The target is a bacterial diadenosine tetraphosphate (Ap4A) hydrolase, an enzyme that cleaves the dinucleotide Ap4A.

Target sequence: MKKKECIFCLKKENEFVLENKLAAAFWDAHPVSKGHLLIITKEHKDNFFELDDAEVLAINSLLRAGKKMLLKKYQPAGFNIGINVGKTAGQTVMHCHIHLIPRYLGDVPDPRGGIRKMLPAAHK

The binder is a nanobody (VHH), with this starting sequence: QLQLVESGGGLVQAGGSMRLSCAASRNIDDYNFGWHRQAPGKQRELVAKINLVSALYADSVKGRFTISRDNTKNTVYLQMNSLKVEDTAVYYCAAVNFFTIELYWGQGTQVTVSS

The predicted pose of the binder on its target:
């Protein structure tokens, strides 16, 4: 089901870089790195824990294809994959979306810790 | 600029088969493709599309039509089986560069299915 006020439900199909029956990928409008992709369910689901198993598998297939495509085009040295679930965790669009973020050598001074650094006061 | 030239259309009996080709003027590795059709008096509609992961079909052709691509020949195909009179239309190839989101169209090829 699509919601008319949801900006991800309103994405035009020609914006989809990759898609399958249940999921689609498009370029993040505010990328944190070159090649930052968002992967969404085609049906409106508020967050990742509302997905059924078929939707999870559909997203995983696009994550793998997205990785291959980005490696070929931009030669990233690594990736972060992340999901914000709920407002407290930073979710701002309440349509399930997965970040695929390519990482490049030297893009931060010290990349150790990765996702743990989202809570900077706690990571020491 | 990407140029697209469709071929393979023509007259075919209902129940028959036909294969359309879409030849691209350059390498197609970075493009997603679709076949659309426009019957007389109707709006253009998506028939099939293909990306790096999957092919997707309109309900009206699922099970009868197959989209495929041969990147070594820079060509996309539409295999049409079990054709019906309702399949009569001009068929257009469309391509989208998935890095730039630029859309390209061919000039179309006529398919006519006679009863």

Residues are numbered sequentially along each chain, not by an antibody scheme. The site on the target includes a stretch from E13 to K21 that passes through helix, loop and strand, offering acidic side chains, the hydrophobic V17 and L18, and accessible backbone. It also takes in W27 on a strand and the helical residues L62, A65, M69, K72, K73 and Y74. All structures and binding effects described here, however plausible, are computed predictions and have not been measured.

## Step 1: N32V and F99D

Binder N32, in CDR1, hydrogen-bonds to the backbone of target F16 and V17, while F99, in CDR3, rests against target W27, M69 and K73. In the N32V/F99D variant, the binder's predicted hold on the target is far weaker. No reliable binding pose emerges. Valine has no hydrogen-bonding side chain and aspartate brings charge to a largely hydrophobic patch, so either could be responsible.

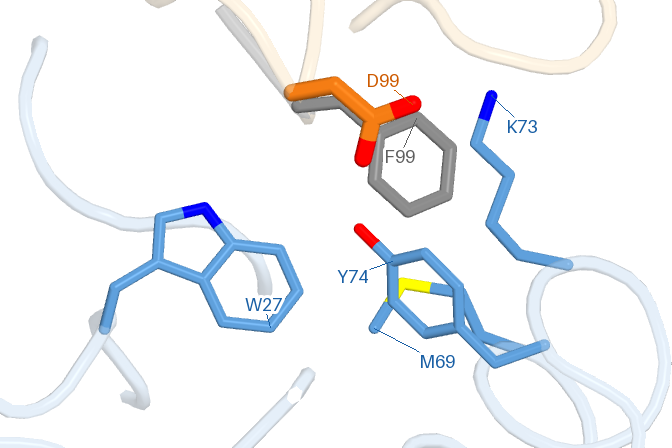
F99D overlaid on the earlier pose, with the old side chain gray, the new one orange, and target W27, M69, K73 and Y74 blue. Dashes in these pictures mark polar contacts in a single prediction; the text follows the consensus of the predictions, so the two can differ.

## Step 2: K49R

Binder K49, in CDR2, forms salt bridges with target E13 and E19. Given K49R, the variant is expected to fall far short of the current lead, still the starting design, in binding the target. Its placement is uncertain. Arginine keeps the positive charge, which suggests that the size or geometry of the charged group also matters.

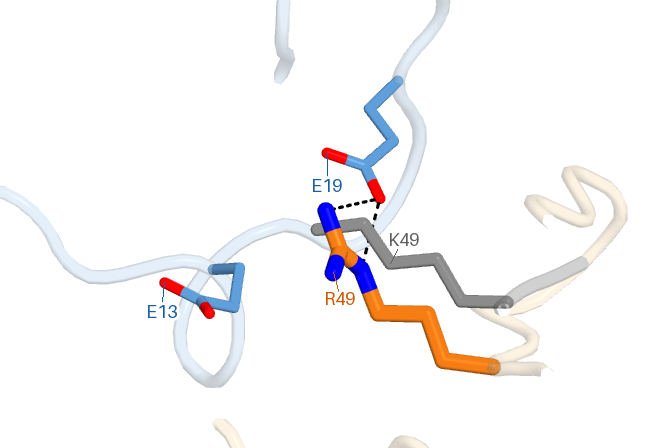
K49R beside target E13 and E19.

## Step 3: L52Q and F98Y

Binder L52, in CDR2, lies against target L18 and M69. F98, in CDR3, contacts target V17 and M69, and its backbone hydrogen-bonds to target W27. The prediction for L52Q with F98Y is a large setback, with no well-defined complex. Both mutations add polar groups at hydrophobic contacts, a plausible cost that cannot be assigned to either alone.

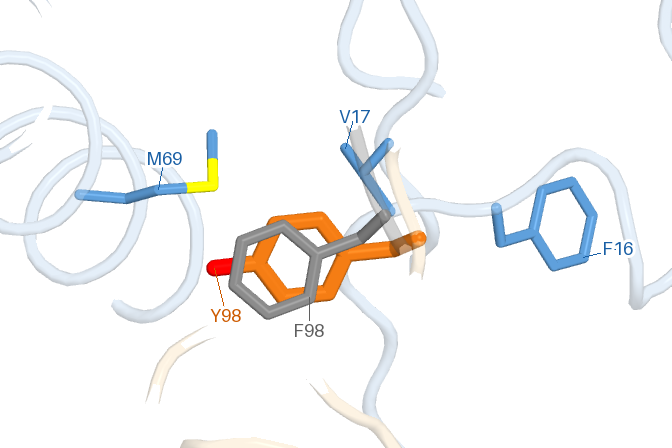
F98Y with target F16, V17 and M69.

## Step 4: N51S and F99Y

Binder N51, in CDR2, hydrogen-bonds to the backbone of target E19, and F99 covers the patch around target W27. In the N51S/F99Y variant, modelled binding is much weaker, and the new contacts cannot be established. Serine may be too short to keep the hydrogen bond, or the patch may not accommodate tyrosine's hydroxyl.

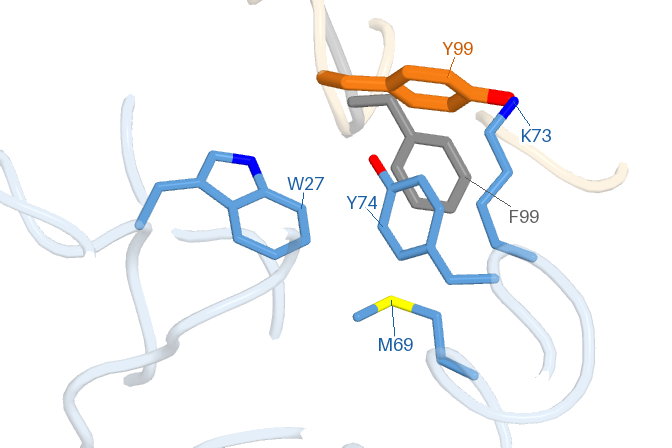
F99Y overlaid on the earlier pose, with target W27, M69, K73 and Y74.

## Step 5: L52H and L56V

In CDR2, binder L52 meets target L18 and M69, and L56 meets target E19 and N20. Given L52H and L56V, the variant is expected to bind far less well than the current lead. It adopts no dependable pose. Histidine is more polar than leucine and valine is shorter, so either may loosen the packing of this loop.

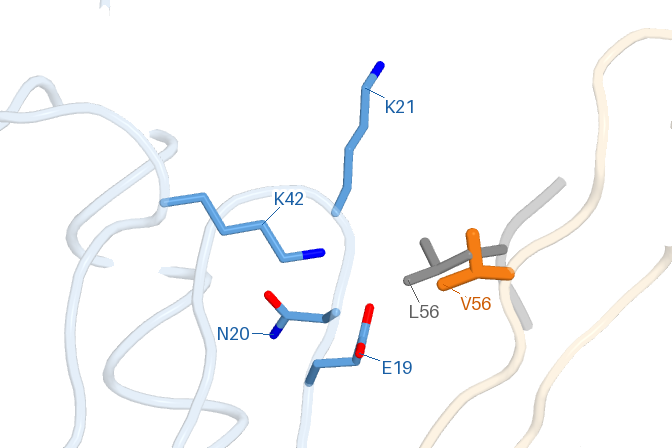
L56V near target E19, N20, K21 and K42.

## Step 6: K49H and S54D

Binder K49 pairs with target E13 and E19, while S54, also in CDR2, hydrogen-bonds to the backbone of target E19 and touches N20. K49H with S54D amounts to a large predicted setback, leaving the interface unresolved. Trading lysine for a mostly neutral histidine and adding an aspartate probably makes the loop a poor match for this acidic surface.

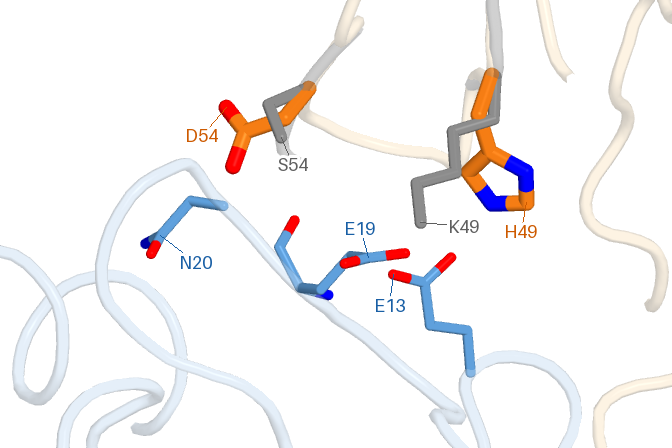
K49H and S54D overlaid on the earlier pose, with target E13, E19 and N20.

## Step 7: L52R

Binder L52, the partner of target L18 and M69, now changes alone. In the L52R variant, the computed hold on the target is far weaker, and no trustworthy pose is found. This mutation is enough to cause the loss, probably because a long, charged side chain is ill suited to a hydrophobic contact.

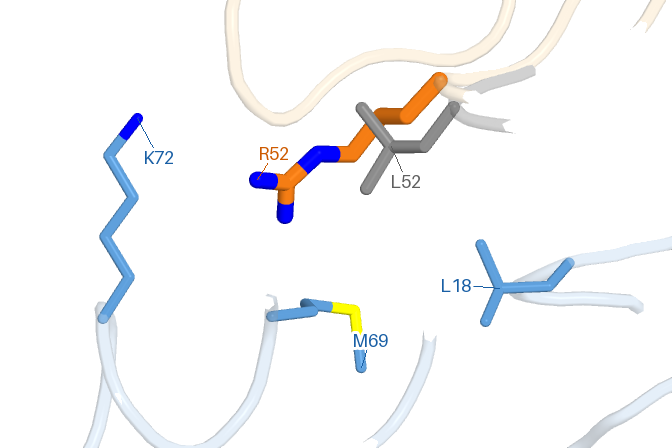
L52R overlaid on the earlier pose, with target L18, M69 and K72.

## Step 8: F98I and I101M

In CDR3, the binder's F98 side chain contacts target V17 and M69, and I101 contacts target E15 and W27. Given F98I and I101M, the variant is expected to surpass the starting design in binding, and it becomes the current lead.

I98 keeps the backbone hydrogen bond to target W27 and the contact with M69, while M101 reaches target V17 as well as E15 and W27. Elsewhere, binder L46 now touches target E13, and binder N51 touches target L18. Flexible methionine may fill space freed by removing the ring, although the separate effects of the mutations are unknown.

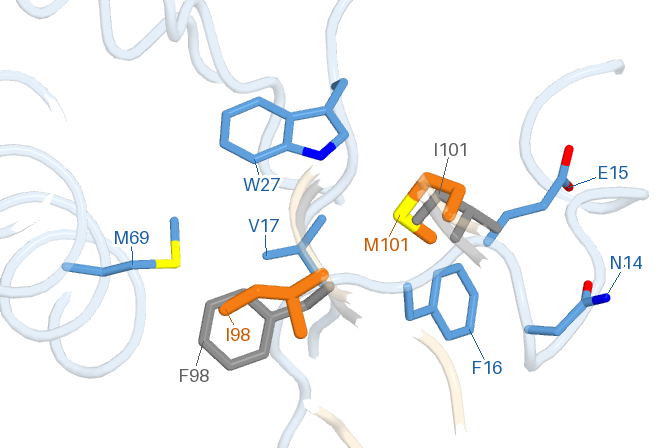
F98I and I101M with target E15, V17, W27 and M69.

## Step 9: L52T and F99I

In the current lead, binder L52 still meets target L18 and M69, and F99 touches target Y74 along with W27, M69 and K73. The computed result for L52T with F99I is a large setback, without a credible pose. Both replacements are smaller and branch near the backbone, so they may leave these hydrophobic surfaces poorly covered.

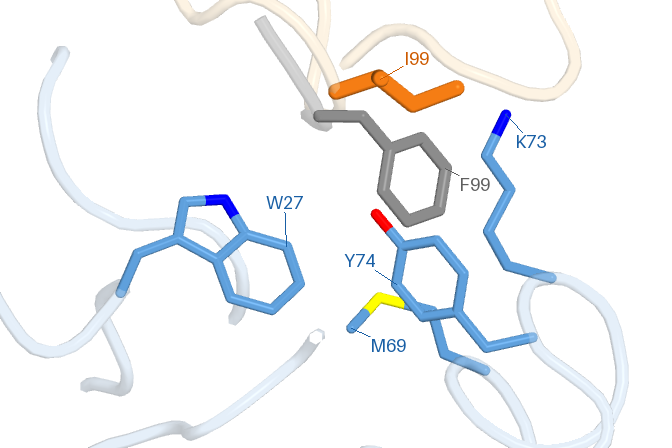
F99I overlaid on the earlier pose, with target W27, M69, K73 and Y74.

## Step 10: L56S and I98L

Binder L56 lies against target E19 and N20, while I98 contacts target M69 and bonds through its backbone to target W27. In the L56S/I98L variant, the predicted hold is weaker, so the current lead stands.

S56 makes no lasting contact, and L98 exchanges target M69 for V17 while keeping the backbone bond. Binder D29 gains a salt bridge to target K72, but binder L46, K49 and V53 lose packing against target E13, E19 and L18, respectively. The losses around CDR2 suggest that L56 helps seat that loop.

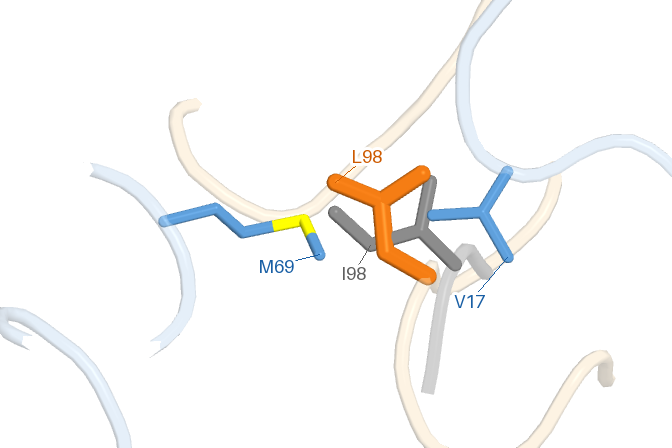
I98L with target V17 and M69.

## Step 11: L52Q and F99I

Binder L52 and F99 both touch target M69, within a hydrophobic surface that includes target L18 and W27. Given L52Q and F99I, predicted binding falls far short of the current lead, and the binder cannot be placed with confidence. A polar amide and the loss of an aromatic ring could each weaken the packing, but neither mutation has been tested alone.

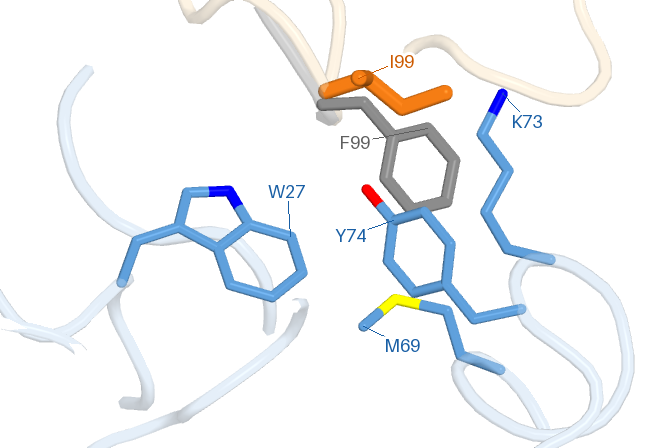
F99I superimposed on the earlier pose, beside target W27, M69, K73 and Y74.

## Step 12: N51Y and F99M

Binder N51 touches target L18 and bonds to the backbone of target E19, while F99 sits among target W27, M69, K73 and Y74. N51Y with F99M is predicted to be a large setback. The resulting pose is too uncertain to interpret. Tyrosine may crowd the target's strand, and methionine, though hydrophobic, may not replace a flat ring.

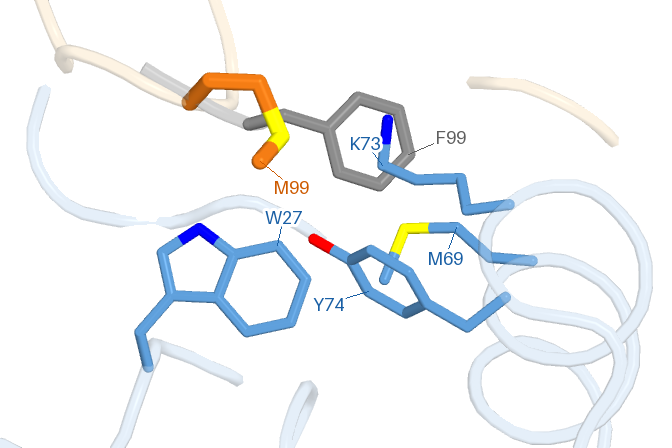
F99M with target W27, M69, K73 and Y74.

## Step 13: N51V and L52Y

Binder N51 and L52 both contact target L18, with the former also bonding to the target's E19 backbone and the latter touching target M69. In the N51V/L52Y variant, the modelled hold is far weaker.

Here the pose is defined. V51 touches target L18 and E19 without the hydrogen bond, and Y52 spans target L18, A65 and M69. Binder D29 gains a salt bridge to target K72, but binder N32 loses its bond to target F16, and binder L46 and K49 lose packing against target E13 and E19. The wider hydrophobic contact apparently fails to offset the lost bonding and packing.

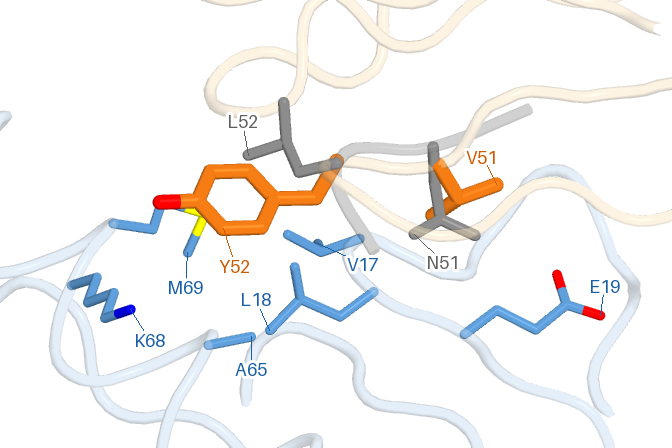
N51V and L52Y with target L18, E19, A65 and M69.

## Step 14: D29S and S54L

Binder D29, in CDR1, only grazes target K72, and S54 hydrogen-bonds to the backbone of target E19. Given D29S and S54L, the variant is expected to fall short of the current lead in binding.

S29 has no stable partner, and L54 leans on target N20 without the hydrogen bond. Binder L46, N51 and V53 lose contact with target E13, L18 and L62, respectively. Removing the serine hydroxyl may unseat CDR2, though the lost charge near target K72 could also contribute.

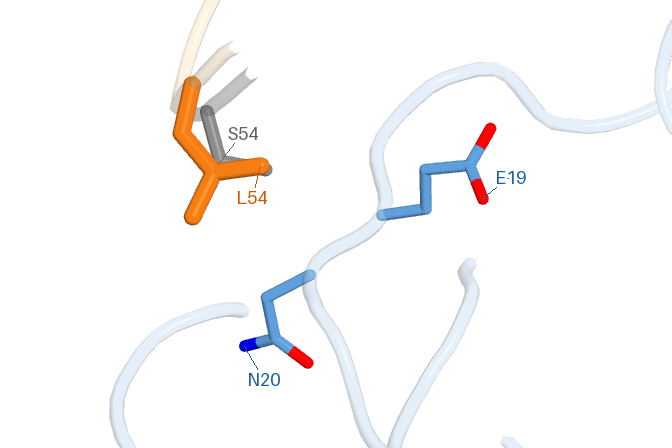
S54L beside target E19 and N20.

## Step 15: M101R

Binder M101 rests against target E15, V17 and W27. The prediction for M101R is an improvement, and the variant becomes the current lead.

R101 keeps the contact with target E15 and hydrogen-bonds to the backbone of target N14. Binder D29 and D30 gain salt bridges to target K72 and K73, and I98 reaches target V17. Binder N32, L46 and L56 give up interactions with target F16, E13 and N20, respectively. Arginine probably suits this acidic stretch through its charge and hydrogen-bond donors, though the wider rearrangement may supply part of the gain.

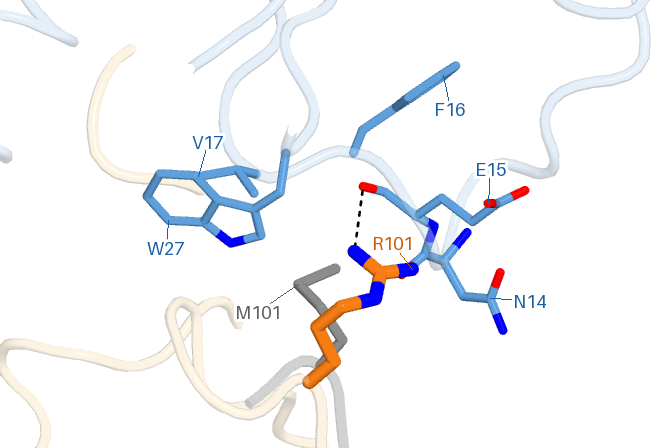
M101R with target N14, E15, F16, V17 and W27.

## Step 16: D30E and I98L

Binder D30, in CDR1, forms a salt bridge with target K73, while I98 contacts target V17 and M69 and bonds through its backbone to target W27. In the D30E/I98L variant, the predicted hold is stronger, and both mutations are kept.

E30 retains the salt bridge and also lies against target K73. L98 keeps the backbone bond and the contact with target V17 but leaves M69. Glutamate's extra reach is a plausible reason for the gain. I98L accompanies a loss in step 10 and a gain here, so its own effect remains unclear.

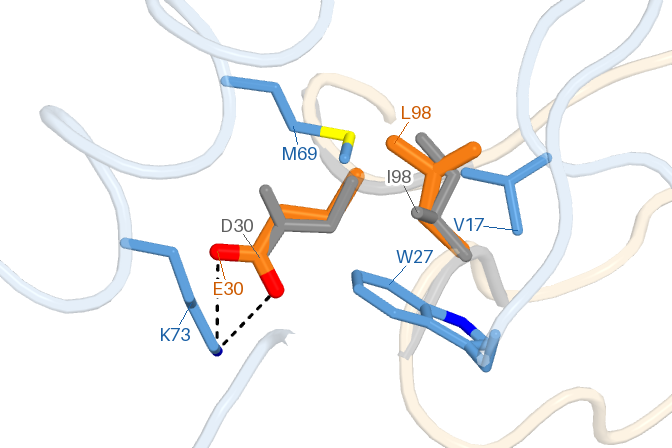
D30E and I98L with target V17, W27, M69 and K73.

## The final design and what the target favors

The best design is that of step 16, which differs from the start by D30E, F98L and I101R. It is predicted to bind far better than the start, through a confidently modelled interface.

Final sequence: QLQLVESGGGLVQAGGSMRLSCAASRNIDEYNFGWHRQAPGKQRELVAKINLVSALYADSVKGRFTISRDNTKNTVYLQMNSLKVEDTAVYYCAAVNLFTRELYWGQGTQVTVSS

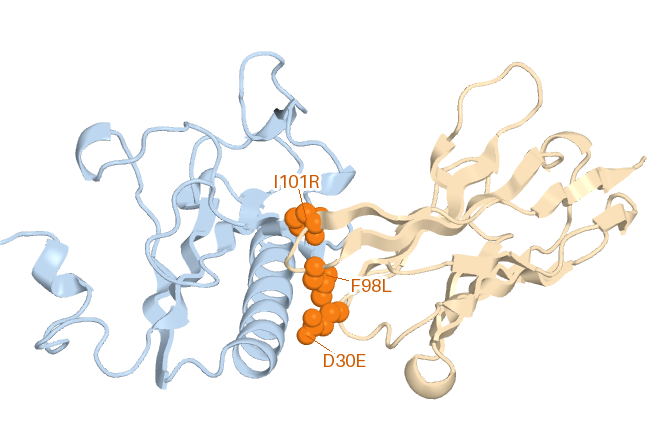
The final complex, with the target pale blue, the binder pale orange and the side chains that differ from the start as orange spheres.

The predictions favor a hydrophobic center, with binder L52 against target L18 and M69, binder V53 against target L18 and L62, and binder F99 against target W27, M69, K73 and Y74. Binder position 98 accepts leucine or isoleucine, either of which keeps the backbone bond to target W27.

Around this center, they favor small polar side chains that bond to the target's backbone: binder N32 to target V17, and binder N51 and S54 to target E19, with binder L56 packed alongside. They also favor complementary charges. Binder K49 pairs with target E13 and E19, and binder D29 and E30 pair with target K72 and K73. Binder R101 reaches the backbone of target N14 and F16 in the final design.

The clearest mutations to avoid are K49R and L52R, each of which sharply lowers predicted binding alone. The predictions also disfavor other replacements tried at those positions, replacing F99, shortening L56, and altering N32, N51 or S54, although that evidence comes only from paired mutations.